A site that mixes nonpolar and polar side chains asks two things of a binder: it must cover the hydrophobic surface closely, and it must leave the neighboring polar groups either solvated or paired. The site considered here, on an odorant binding protein from Ditrysia, is largely helical and sets methionine, leucine and valine among serines, amides and lysines. A helical minibinder of 91 residues was modified against it, with a script choosing the changes and each design being made from, and compared with, the current lead. All structures and outcomes came from structure prediction, and none was tested experimentally.

The target sequence was: MTRQQLKNSGKLMKKSCMPKNDVTEDDVGQIEQGKFLENRNVMCYIACIYTMTQVVKNNKLSYDAVIKQVDVMFPAEMRDAVKAAATYCKDVAKKYKDLCEASYWTAKCMYDFDAVNFVFP

The starting binder sequence was: SEEELREIAREIVREAGEAIEAGDHEGVAAVFEEKVGRARELKGDSGDPLLQAFLNVVEALKFLSRQMPLDTFAELFAAVSADDLSEFINN

Folding the sequences together gives this model.
């Protein structure tokens, strides 16, 4: 997928996930820049994005699914960096039974690991 | 022309929506493929910025439709309108 197609896919998923989780652009529009509000609606928004990208299996984040979907969804030049962040953060989700919390802290871990290469709608 | 692409966008919303309601997952992708082909015939010049923006959005929809169960795609697609697709063309 090209960078523009990745951005468009993100915009489409965002249009579905924002009203579903009662969030505004002010709540979620700067996650890519490191603005991770500790708000449950924001956490569930992040979980909604991950669910749509097919990295959630049996209501849990799946590391194997994340690695597979990086090859499917990201331009080739981005894949190594995104996989490195996912690998570094692979055990974060195990600390949480709740998918929204697991998704939030995993995304934040990946941002903290490599903010320059972190992309999120 | 831009108006012809906007008409194709309206057809996408209608026809893909009908395929979703029929449970026809393969039909959803087929709608996107058909309309991409029609859009390319309208311009003939692959360098047209409006055509490229349209193609990029529809290719994203086609990709997402194949990556997720039909029920999940239906939830995503319900949030998309012909005006939303047309806005991507202008942006």
């Amino acid at each position: 997928m090209t960078r523009q197609q990745l951005k468009n896919s993100g915009k489409l998923m965002k249009k579905s996930c924002m009203p579903k989780n009662d969030v505004t652009e002010d709540d979620v529009g700067q996650i890519e820049q490191g603005k991770f509000l500790e708000n449950r609606n924001v956490m569930c928004y992040i979980a909604c994005i991950y669910t749509m990208t097919q990295v959630v299996k049996n209501n849990k984040l799946s590391y194997d699914a994340v690695i597979k979907q990086v090859d499917v969804m990201f331009p080739a030049e981005m894949r190594d960096a995104v996989k490195a962040a996912a690998t570094y953060c692979k055990d974060v989700a195990k600390k949480y039974k709740d998918l929204c919390e697991a998704s939030y802290w995993t995304a934040k871990c990946m941002y903290d690991f490599d903010a320059v290469n972190f992309v999120f709608p | 022309s831009e108006e012809e692409l906007r008409e194709i966008a309206r057809e996408i919303v209608r026809e893909a929506g009908e395929a979703i309601e029929a449970g026809d997952h393969e039909g959803v992708a087929a709608v996107f493929e058909e309309k991409v082909g029609r859009a390319r015939e309208l311009k003939g010049d692959s360098g047209d910025p409006l055509l490229q923006a349209f193609l990029n959005v529809v290719e994203a929809l086609k990709f997402l439709s194949r990556q997720m169960p039909l029920d999940t795609f239906a939830e995503l697609f319900a949030a998309v309108s012909a005006d939303d697709l047309s806005e991507f063309i202008n942006n």

At the outset, the binder used its third and fourth helices and the loop between them. Its Leu61, Leu64, Leu76 and Phe88 gathered around target Leu12, its Phe63 lay against target Met1, Val72 and Met73, and its Met68 and Thr72 met target Met52. Binder Glu75 and Asp84 formed salt bridges with target Lys20 and Lys15, respectively.

The first design carried p.Val57Ala in helix 3, and its predicted binding was essentially unchanged. Valine had only grazed target Asn8 and Leu12, and alanine kept a marginal contact with Asn8. The two lost methyl groups apparently contributed little, and the starting sequence remained the current lead.

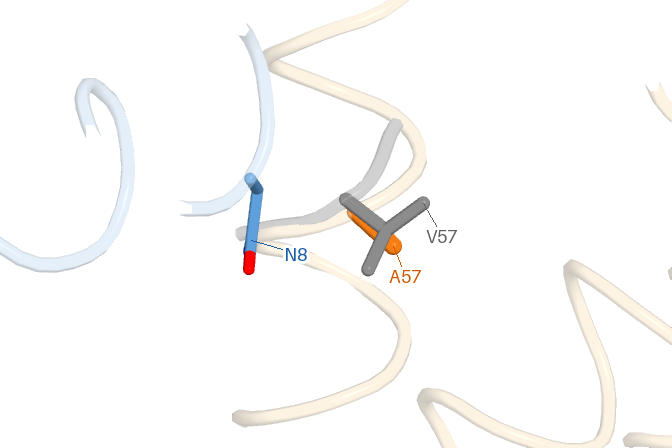
The p.Val57Ala change beside target Asn8, with the old side chain in gray, the new one in orange and the target in blue. Throughout, dashed lines are the polar contacts of just the one model drawn; the description keeps to bonds found in a majority of the models.

A design combining p.Pro49Ala, p.Asn56Asp and p.Gln67Ile, all in helix 3, outperformed the current lead in silico by a wide margin. Position 49 had no stable contact with the target before or after. Asn56 had rested against target Gln4, whereas aspartate just brushed target Asn8, and at position 67 a glutamine against target Val72 gave way to an isoleucine against target Met73. A hydrocarbon side chain is a natural partner for methionine, and removing a proline may have steadied the helix, but the individual contributions could not be separated. All three changes were carried forward.

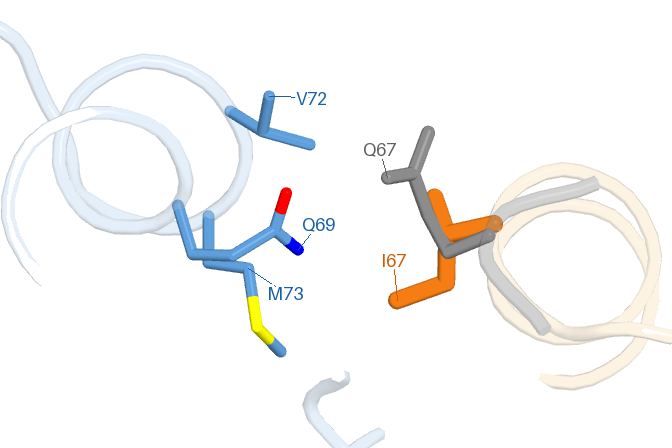
The p.Gln67Ile change with target Gln69, Val72 and Met73.

With p.Leu76Phe, in helix 4, the modelled interaction became much weaker. The ring touched the same target residues as the leucine had: Leu12, Met13, Ser16 and Met52. Around it, however, binder Leu64 lost target Leu12 and binder Thr72 lost target Met52, while new contacts arose with target Gln4, Asn8 and Ser9. This suggested that the larger, rigid side chain was accommodated at the expense of its neighbors' fit.

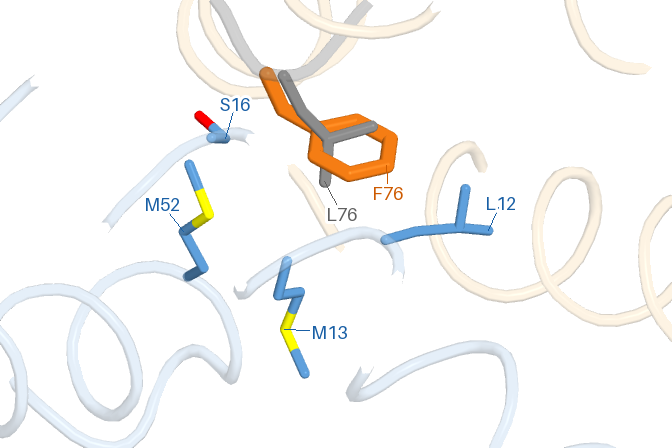
The p.Leu76Phe change among target Leu12, Met13, Ser16 and Met52.

At the same position, p.Leu76Tyr gave a far poorer predicted binder. The complex could not be modelled with confidence, so no contacts could be assigned to the tyrosine. It plausibly shared the steric difficulty of phenylalanine while also bringing a hydroxyl into mostly nonpolar surroundings. Leu76 was retained.

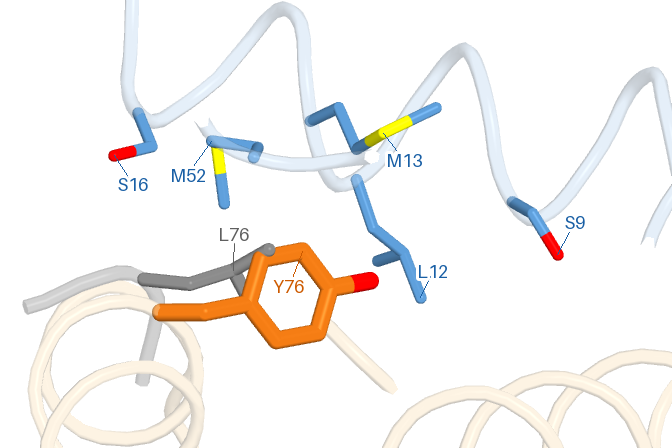
The p.Leu76Tyr change with target Ser9, Leu12, Met13, Ser16 and Met52.

The change p.Leu64Ser, in helix 3, produced a predicted loss. Leucine had spanned target Ser9, Leu12 and Met13, whereas serine made only a hydrogen bond to Ser9. Binder Phe63 also reached that target serine, and binder Leu76 lost target Ser16. A hydrogen bond that water could equally supply was probably poor compensation for placing a small polar group beside a hydrophobic patch.

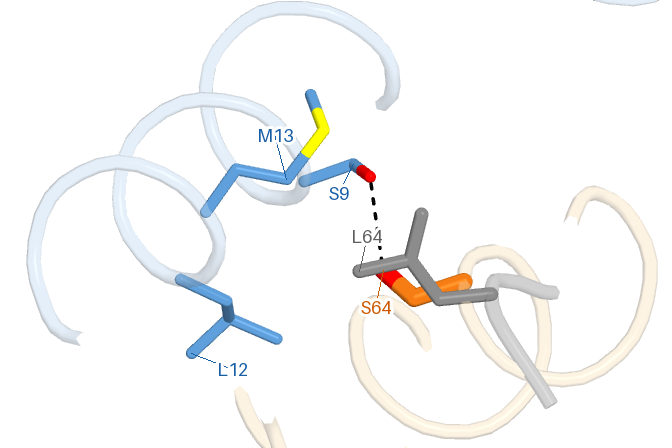
The p.Leu64Ser change facing target Ser9, Leu12 and Met13.

The design with p.Leu64Val performed about as well in silico as the current lead, which stayed in place. Valine touched target Ser9 but, like serine, fell short of Leu12 and Met13, and binder Phe63 again gained target Ser9. Since both replacements gave up the same contacts and only serine was penalized, nonpolar character seemed to matter more here than the full reach of leucine.

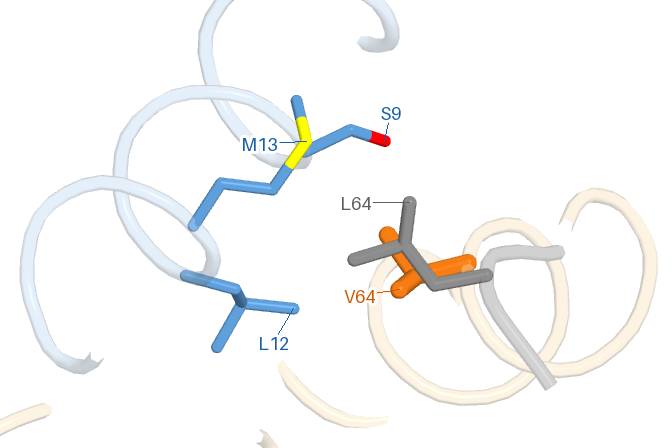
The p.Leu64Val change facing target Ser9, Leu12 and Met13.

One residue earlier, p.Phe63Ile weakened the modelled interaction. The phenyl ring had bridged target Met1, Val72 and Met73, of which isoleucine kept only Met1. Binder Leu64 and Leu76 also lost target Met13 and Ser16, respectively, although some contacts formed elsewhere. Hydrophobicity alone was evidently insufficient, perhaps because a broad aromatic face was needed to reach both methionines.

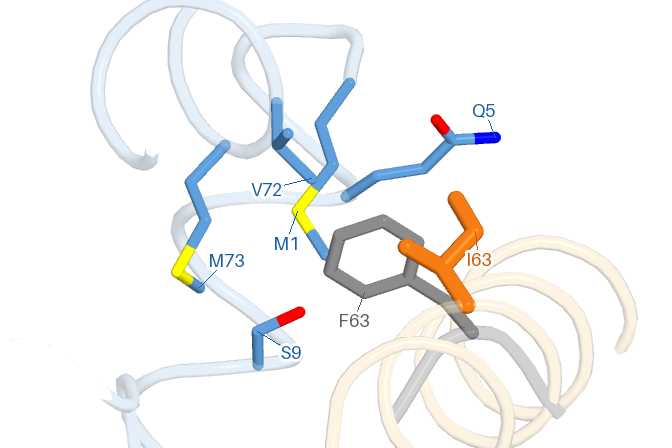
The p.Phe63Ile change with target Met1, Gln5, Ser9, Val72 and Met73.

In helix 4, p.Ala79Asn yielded a better predicted binder. Alanine had sat against target Ser16, while asparagine only lightly touched Lys15 and Ser16. More happened elsewhere: binder Asp83 formed a salt bridge with target Lys15, Asp56 settled against target Asn8 and Met68 reached target Met13, although Leu76 lost target Ser16. An amide suits this polar edge, but the benefit may have come from the wider adjustment. This design became the current lead.

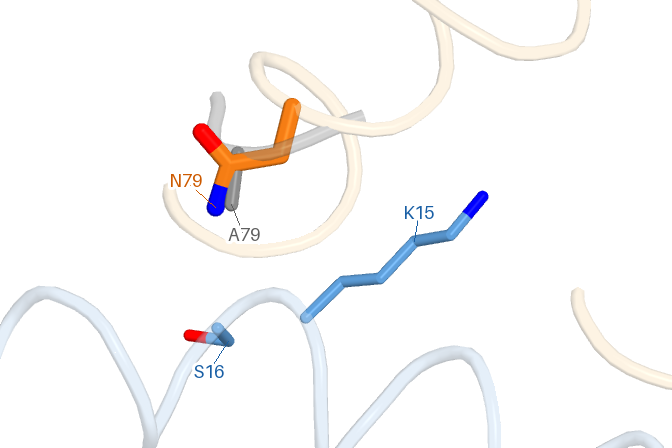
The p.Ala79Asn change beside target Lys15 and Ser16.

Introducing p.Met68Phe into the loop between helices 3 and 4 caused a large predicted loss. Methionine had lain against target Met13 and Met52, whereas phenylalanine kept Met52 and exchanged Met13 for Thr53. Binder Ile67 gained a backbone hydrogen bond to target Gln54, but binder Ala60 and Leu64 both came away from target Leu12. A flexible thioether chain could presumably follow this surface in a way that a ring could not without displacing helix 3.

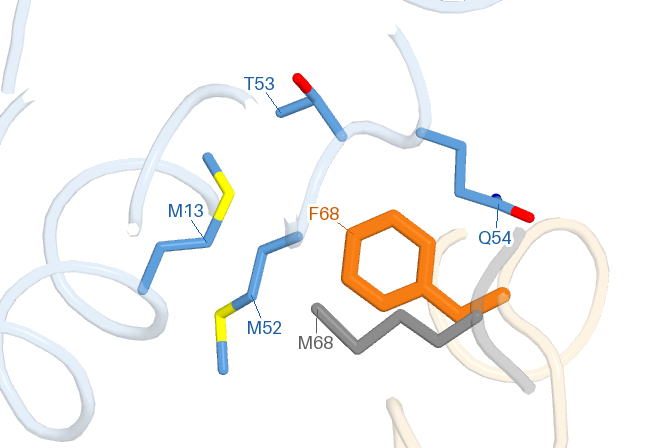
The p.Met68Phe change with target Met13, Met52, Thr53 and Gln54.

The design bearing p.Glu2Arg, in helix 1, outperformed the current lead in silico. Neither residue made a persistent contact with the target, so the interface offered no explanation. The charge reversal may have acted through the acidic binder's overall electrostatics or its fold, but this remained conjecture. Arg2 was kept in the new current lead.

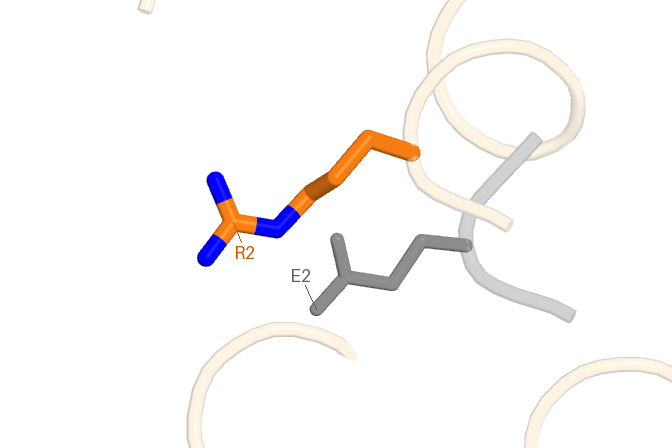
The p.Glu2Arg change, with no target residue near enough to be drawn.

Back in helix 3, p.Asp56His made the binder a poorer one in the prediction. Histidine lay against target Asn8 just as aspartate had, so the contacts did not account for the difference. The imidazole was bulkier and lacked the negative charge, and either property could have mattered.

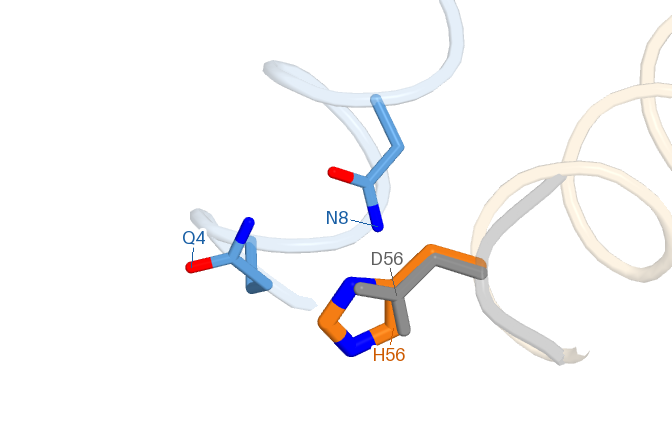
The p.Asp56His change near target Gln4 and Asn8.

The conservative change p.Asp56Glu underperformed in silico. Glutamate preserved both the charge and the contact with target Asn8, adding only a methylene group. Taken with histidine, this suggested a preference for the short side chain of aspartate that charge alone could not explain. Asp56 stayed.

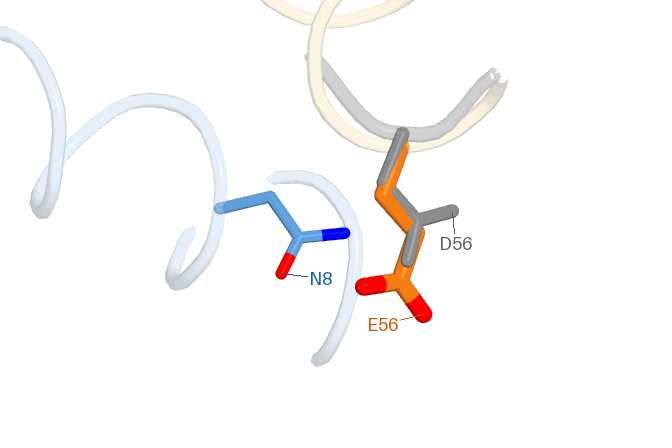
The p.Asp56Glu change beside target Asn8.

For p.Phe63His, the modelled interaction was weaker than in the current lead. Phenylalanine at this stage touched target Met1, Ser9 and Met73. Histidine kept Met1, touched target Val72 and hydrogen bonded to its backbone, but gave up Ser9 and Met73. Binder Asp56 moved from target Asn8 to Gln4 and Gln5, and binder Ala60 lost target Leu12. Like isoleucine, the smaller polar ring left target Met73 uncovered, which pointed to a need for both size and hydrophobicity.

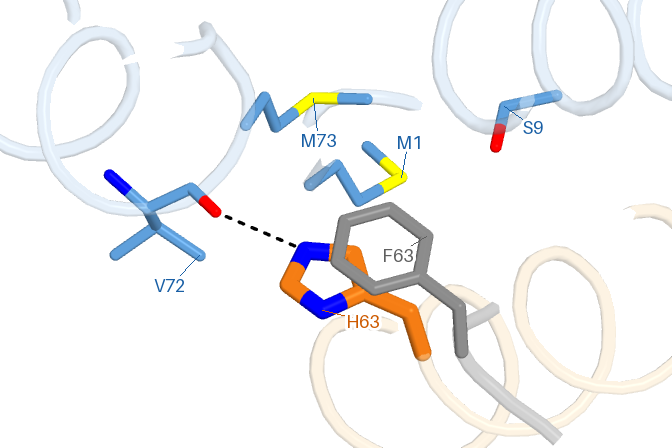
The p.Phe63His change with target Met1, Ser9, Val72 and Met73.

Together, p.Ala60Ile in helix 3, p.Pro69His in the loop and p.Glu75Gln in helix 4 resulted in a far poorer predicted binder. Isoleucine added target Ser9 to alanine's contacts with Asn8 and Leu12. Histidine hydrogen bonded to target Gln54, against which proline had rested, and glutamine reduced the salt bridge with target Lys20 to a hydrogen bond. Binder Phe63 meanwhile lost target Ser9 and Met73. Crowding at position 60, a looser loop and the missing charge were all possible causes, and none could be singled out.

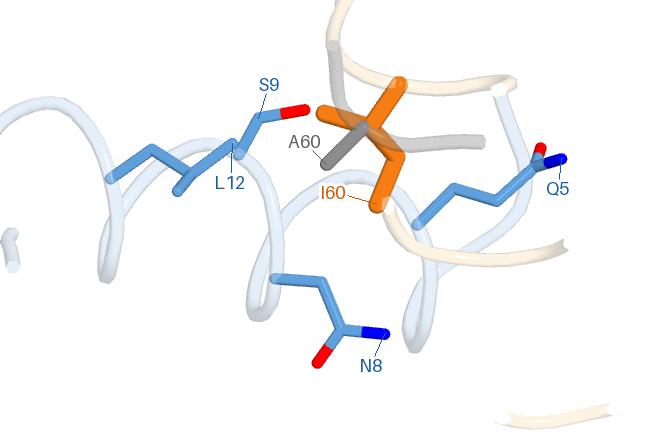
The p.Ala60Ile change with target Gln5, Asn8, Ser9 and Leu12.

The reversion p.Asn79Ala made no appreciable difference to predicted binding. In the current lead, asparagine was now modelled with a hydrogen bond to target Ser16, which alanine replaced with simple contact. Binder Asp84 drew closer against target Lys15, and Phe63 lost target Ser9. The hydrogen bond thus appeared dispensable, and the earlier advantage of asparagine was either dependent on context or not robust. Asn79 nevertheless remained.

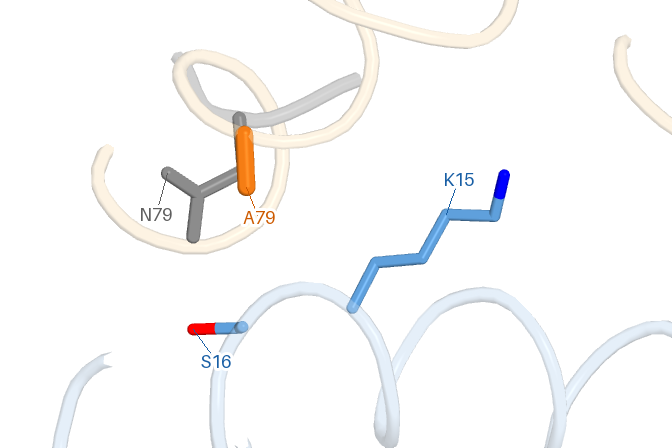
The p.Asn79Ala change beside target Lys15 and Ser16.

Combining p.Phe63Met in helix 3 with p.Asn79Gln and p.Asp83Tyr in helix 4 greatly weakened the modelled interaction. Methionine kept target Met1 but not Ser9 or Met73. Glutamine lay against target Lys15 and Ser16 without asparagine's hydrogen bond, and tyrosine abandoned the salt bridge to Lys15 and found no lasting partner. Binder Ala60 and Pro69 also lost target Leu12 and Gln54, respectively. The loss of Met73 echoed the other replacements of Phe63, although the outcome belonged to the three changes jointly.

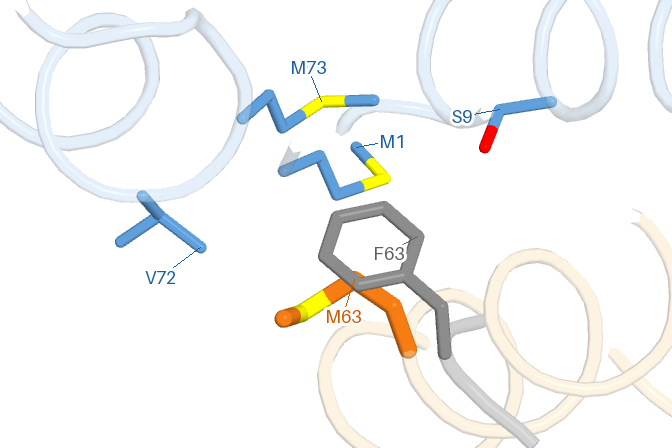
The p.Phe63Met change with target Met1, Ser9, Val72 and Met73.

The change p.Leu76Phe, now made in a binder carrying Arg2 and Asn79, underperformed severely in silico. The ring retained leucine's contacts with target Leu12, Met13 and Met52 and added Ser16, and binder Glu87 gained a salt bridge to target Lys15. Yet binder Asp56, Phe63 and Met68 lost target Asn8, Ser9 and Met13, respectively. As before, the bulkier residue seemed to keep its own partners while unsettling the surrounding interface.

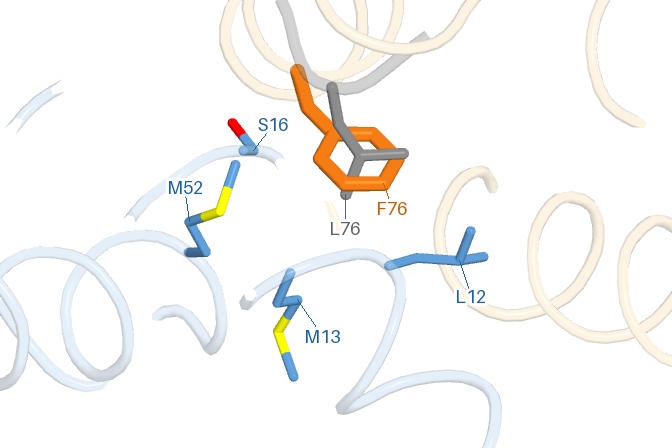
The p.Leu76Phe change in the later binder, among target Leu12, Met13, Ser16 and Met52.

A turn further along helix 4, p.Val80Ser brought a predicted loss. Valine had made nonpolar contact with target Leu12, whereas serine hydrogen bonded to that residue's backbone and touched target Lys15 and Ser16. Binder Asn79 lost its hydrogen bond to target Ser16, and binder Asp83 its salt bridge to target Lys15. The new polar contact probably could not repay the loss of hydrophobic cover and the disturbance of these neighbors.

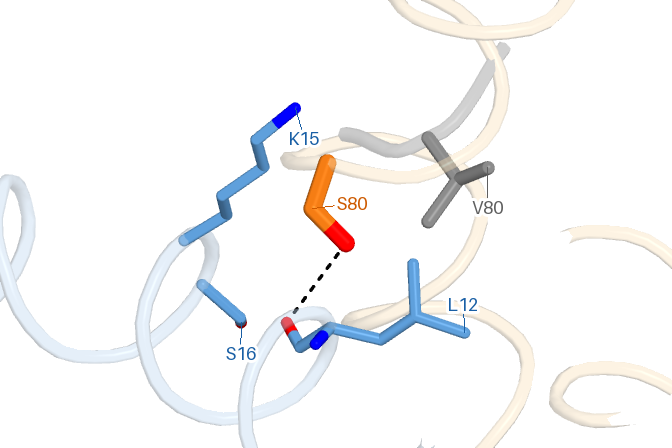
The p.Val80Ser change with target Leu12, Lys15 and Ser16.

The design with p.Ala60Gly in helix 3, p.Pro69Asn in the loop and p.Asp84Ser in helix 4 was a poorer predicted binder. Alanine had fitted against target Asn8 and Leu12, while glycine only skimmed Ser9 and Leu12. Asparagine replaced proline's contact with target Gln54 by a hydrogen bond, and serine turned a salt bridge with target Lys15 into a hydrogen bond. Lost packing, greater backbone flexibility and weaker charge pairing could each have contributed, and none of the changes was kept.

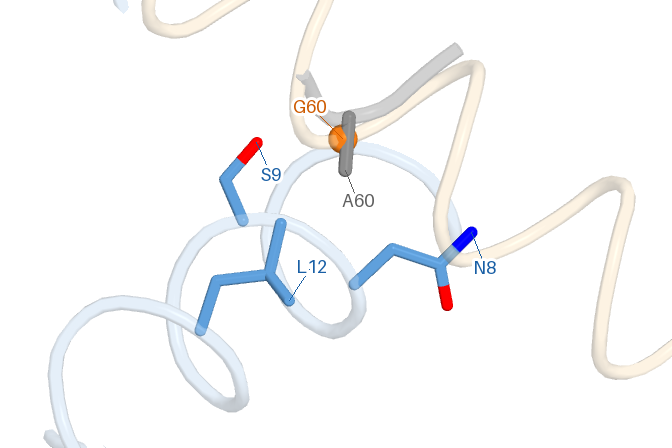
The p.Ala60Gly change with target Asn8, Ser9 and Leu12.

The best design overall was therefore the one that combined p.Glu2Arg, p.Pro49Ala, p.Asn56Asp, p.Gln67Ile and p.Ala79Asn. It far outperformed the starting binder in silico, and its interface was modelled with confidence.

Its sequence was: SREELREIAREIVREAGEAIEAGDHEGVAAVFEEKVGRARELKGDSGDALLQAFLDVVEALKFLSRIMPLDTFAELFANVSADDLSEFINN

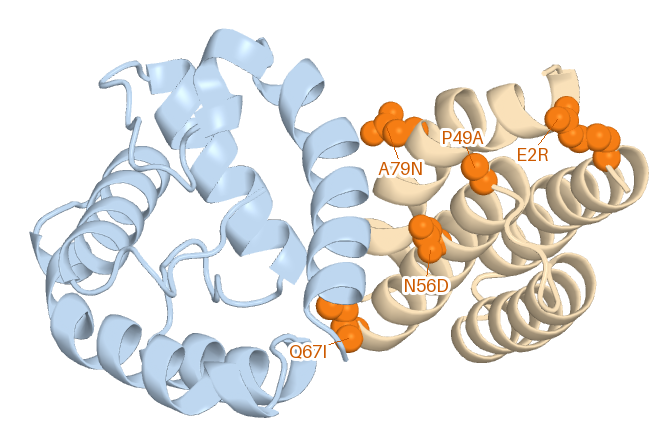
The final complex, with the target in pale blue, the binder in pale orange and side chains that differ from the start as orange spheres.

Taken together, the predictions favored a closely fitted nonpolar surface over target Leu12, Met13 and Met52. On the binder, this meant leucine at position 76, flexible methionine at 68, leucine or valine at 64 and valine at 80, supported by Ala60, Leu61 and Thr72. Position 63 was best served by phenylalanine, which spanned target Met1 and Met73. Binder Ile67 also covered Met73, although its benefit was seen only in combination.

At the polar margin, the predictions favored a short aspartate at binder position 56 against target Asn8 and accepted asparagine or alanine at 79 beside target Ser16. The best design also paired binder Glu75 with target Lys20, and binder Asp83 and Asp84 with target Lys15. Designs that removed one of these carboxylates fared worse, but always carried other changes too. What the predictions most clearly disfavored was an aromatic ring at binder position 76 or 68, followed by a smaller residue at 63, a longer one at 56, and serine at 64 or 80, where a new hydrogen bond did not make up for a lost nonpolar side chain.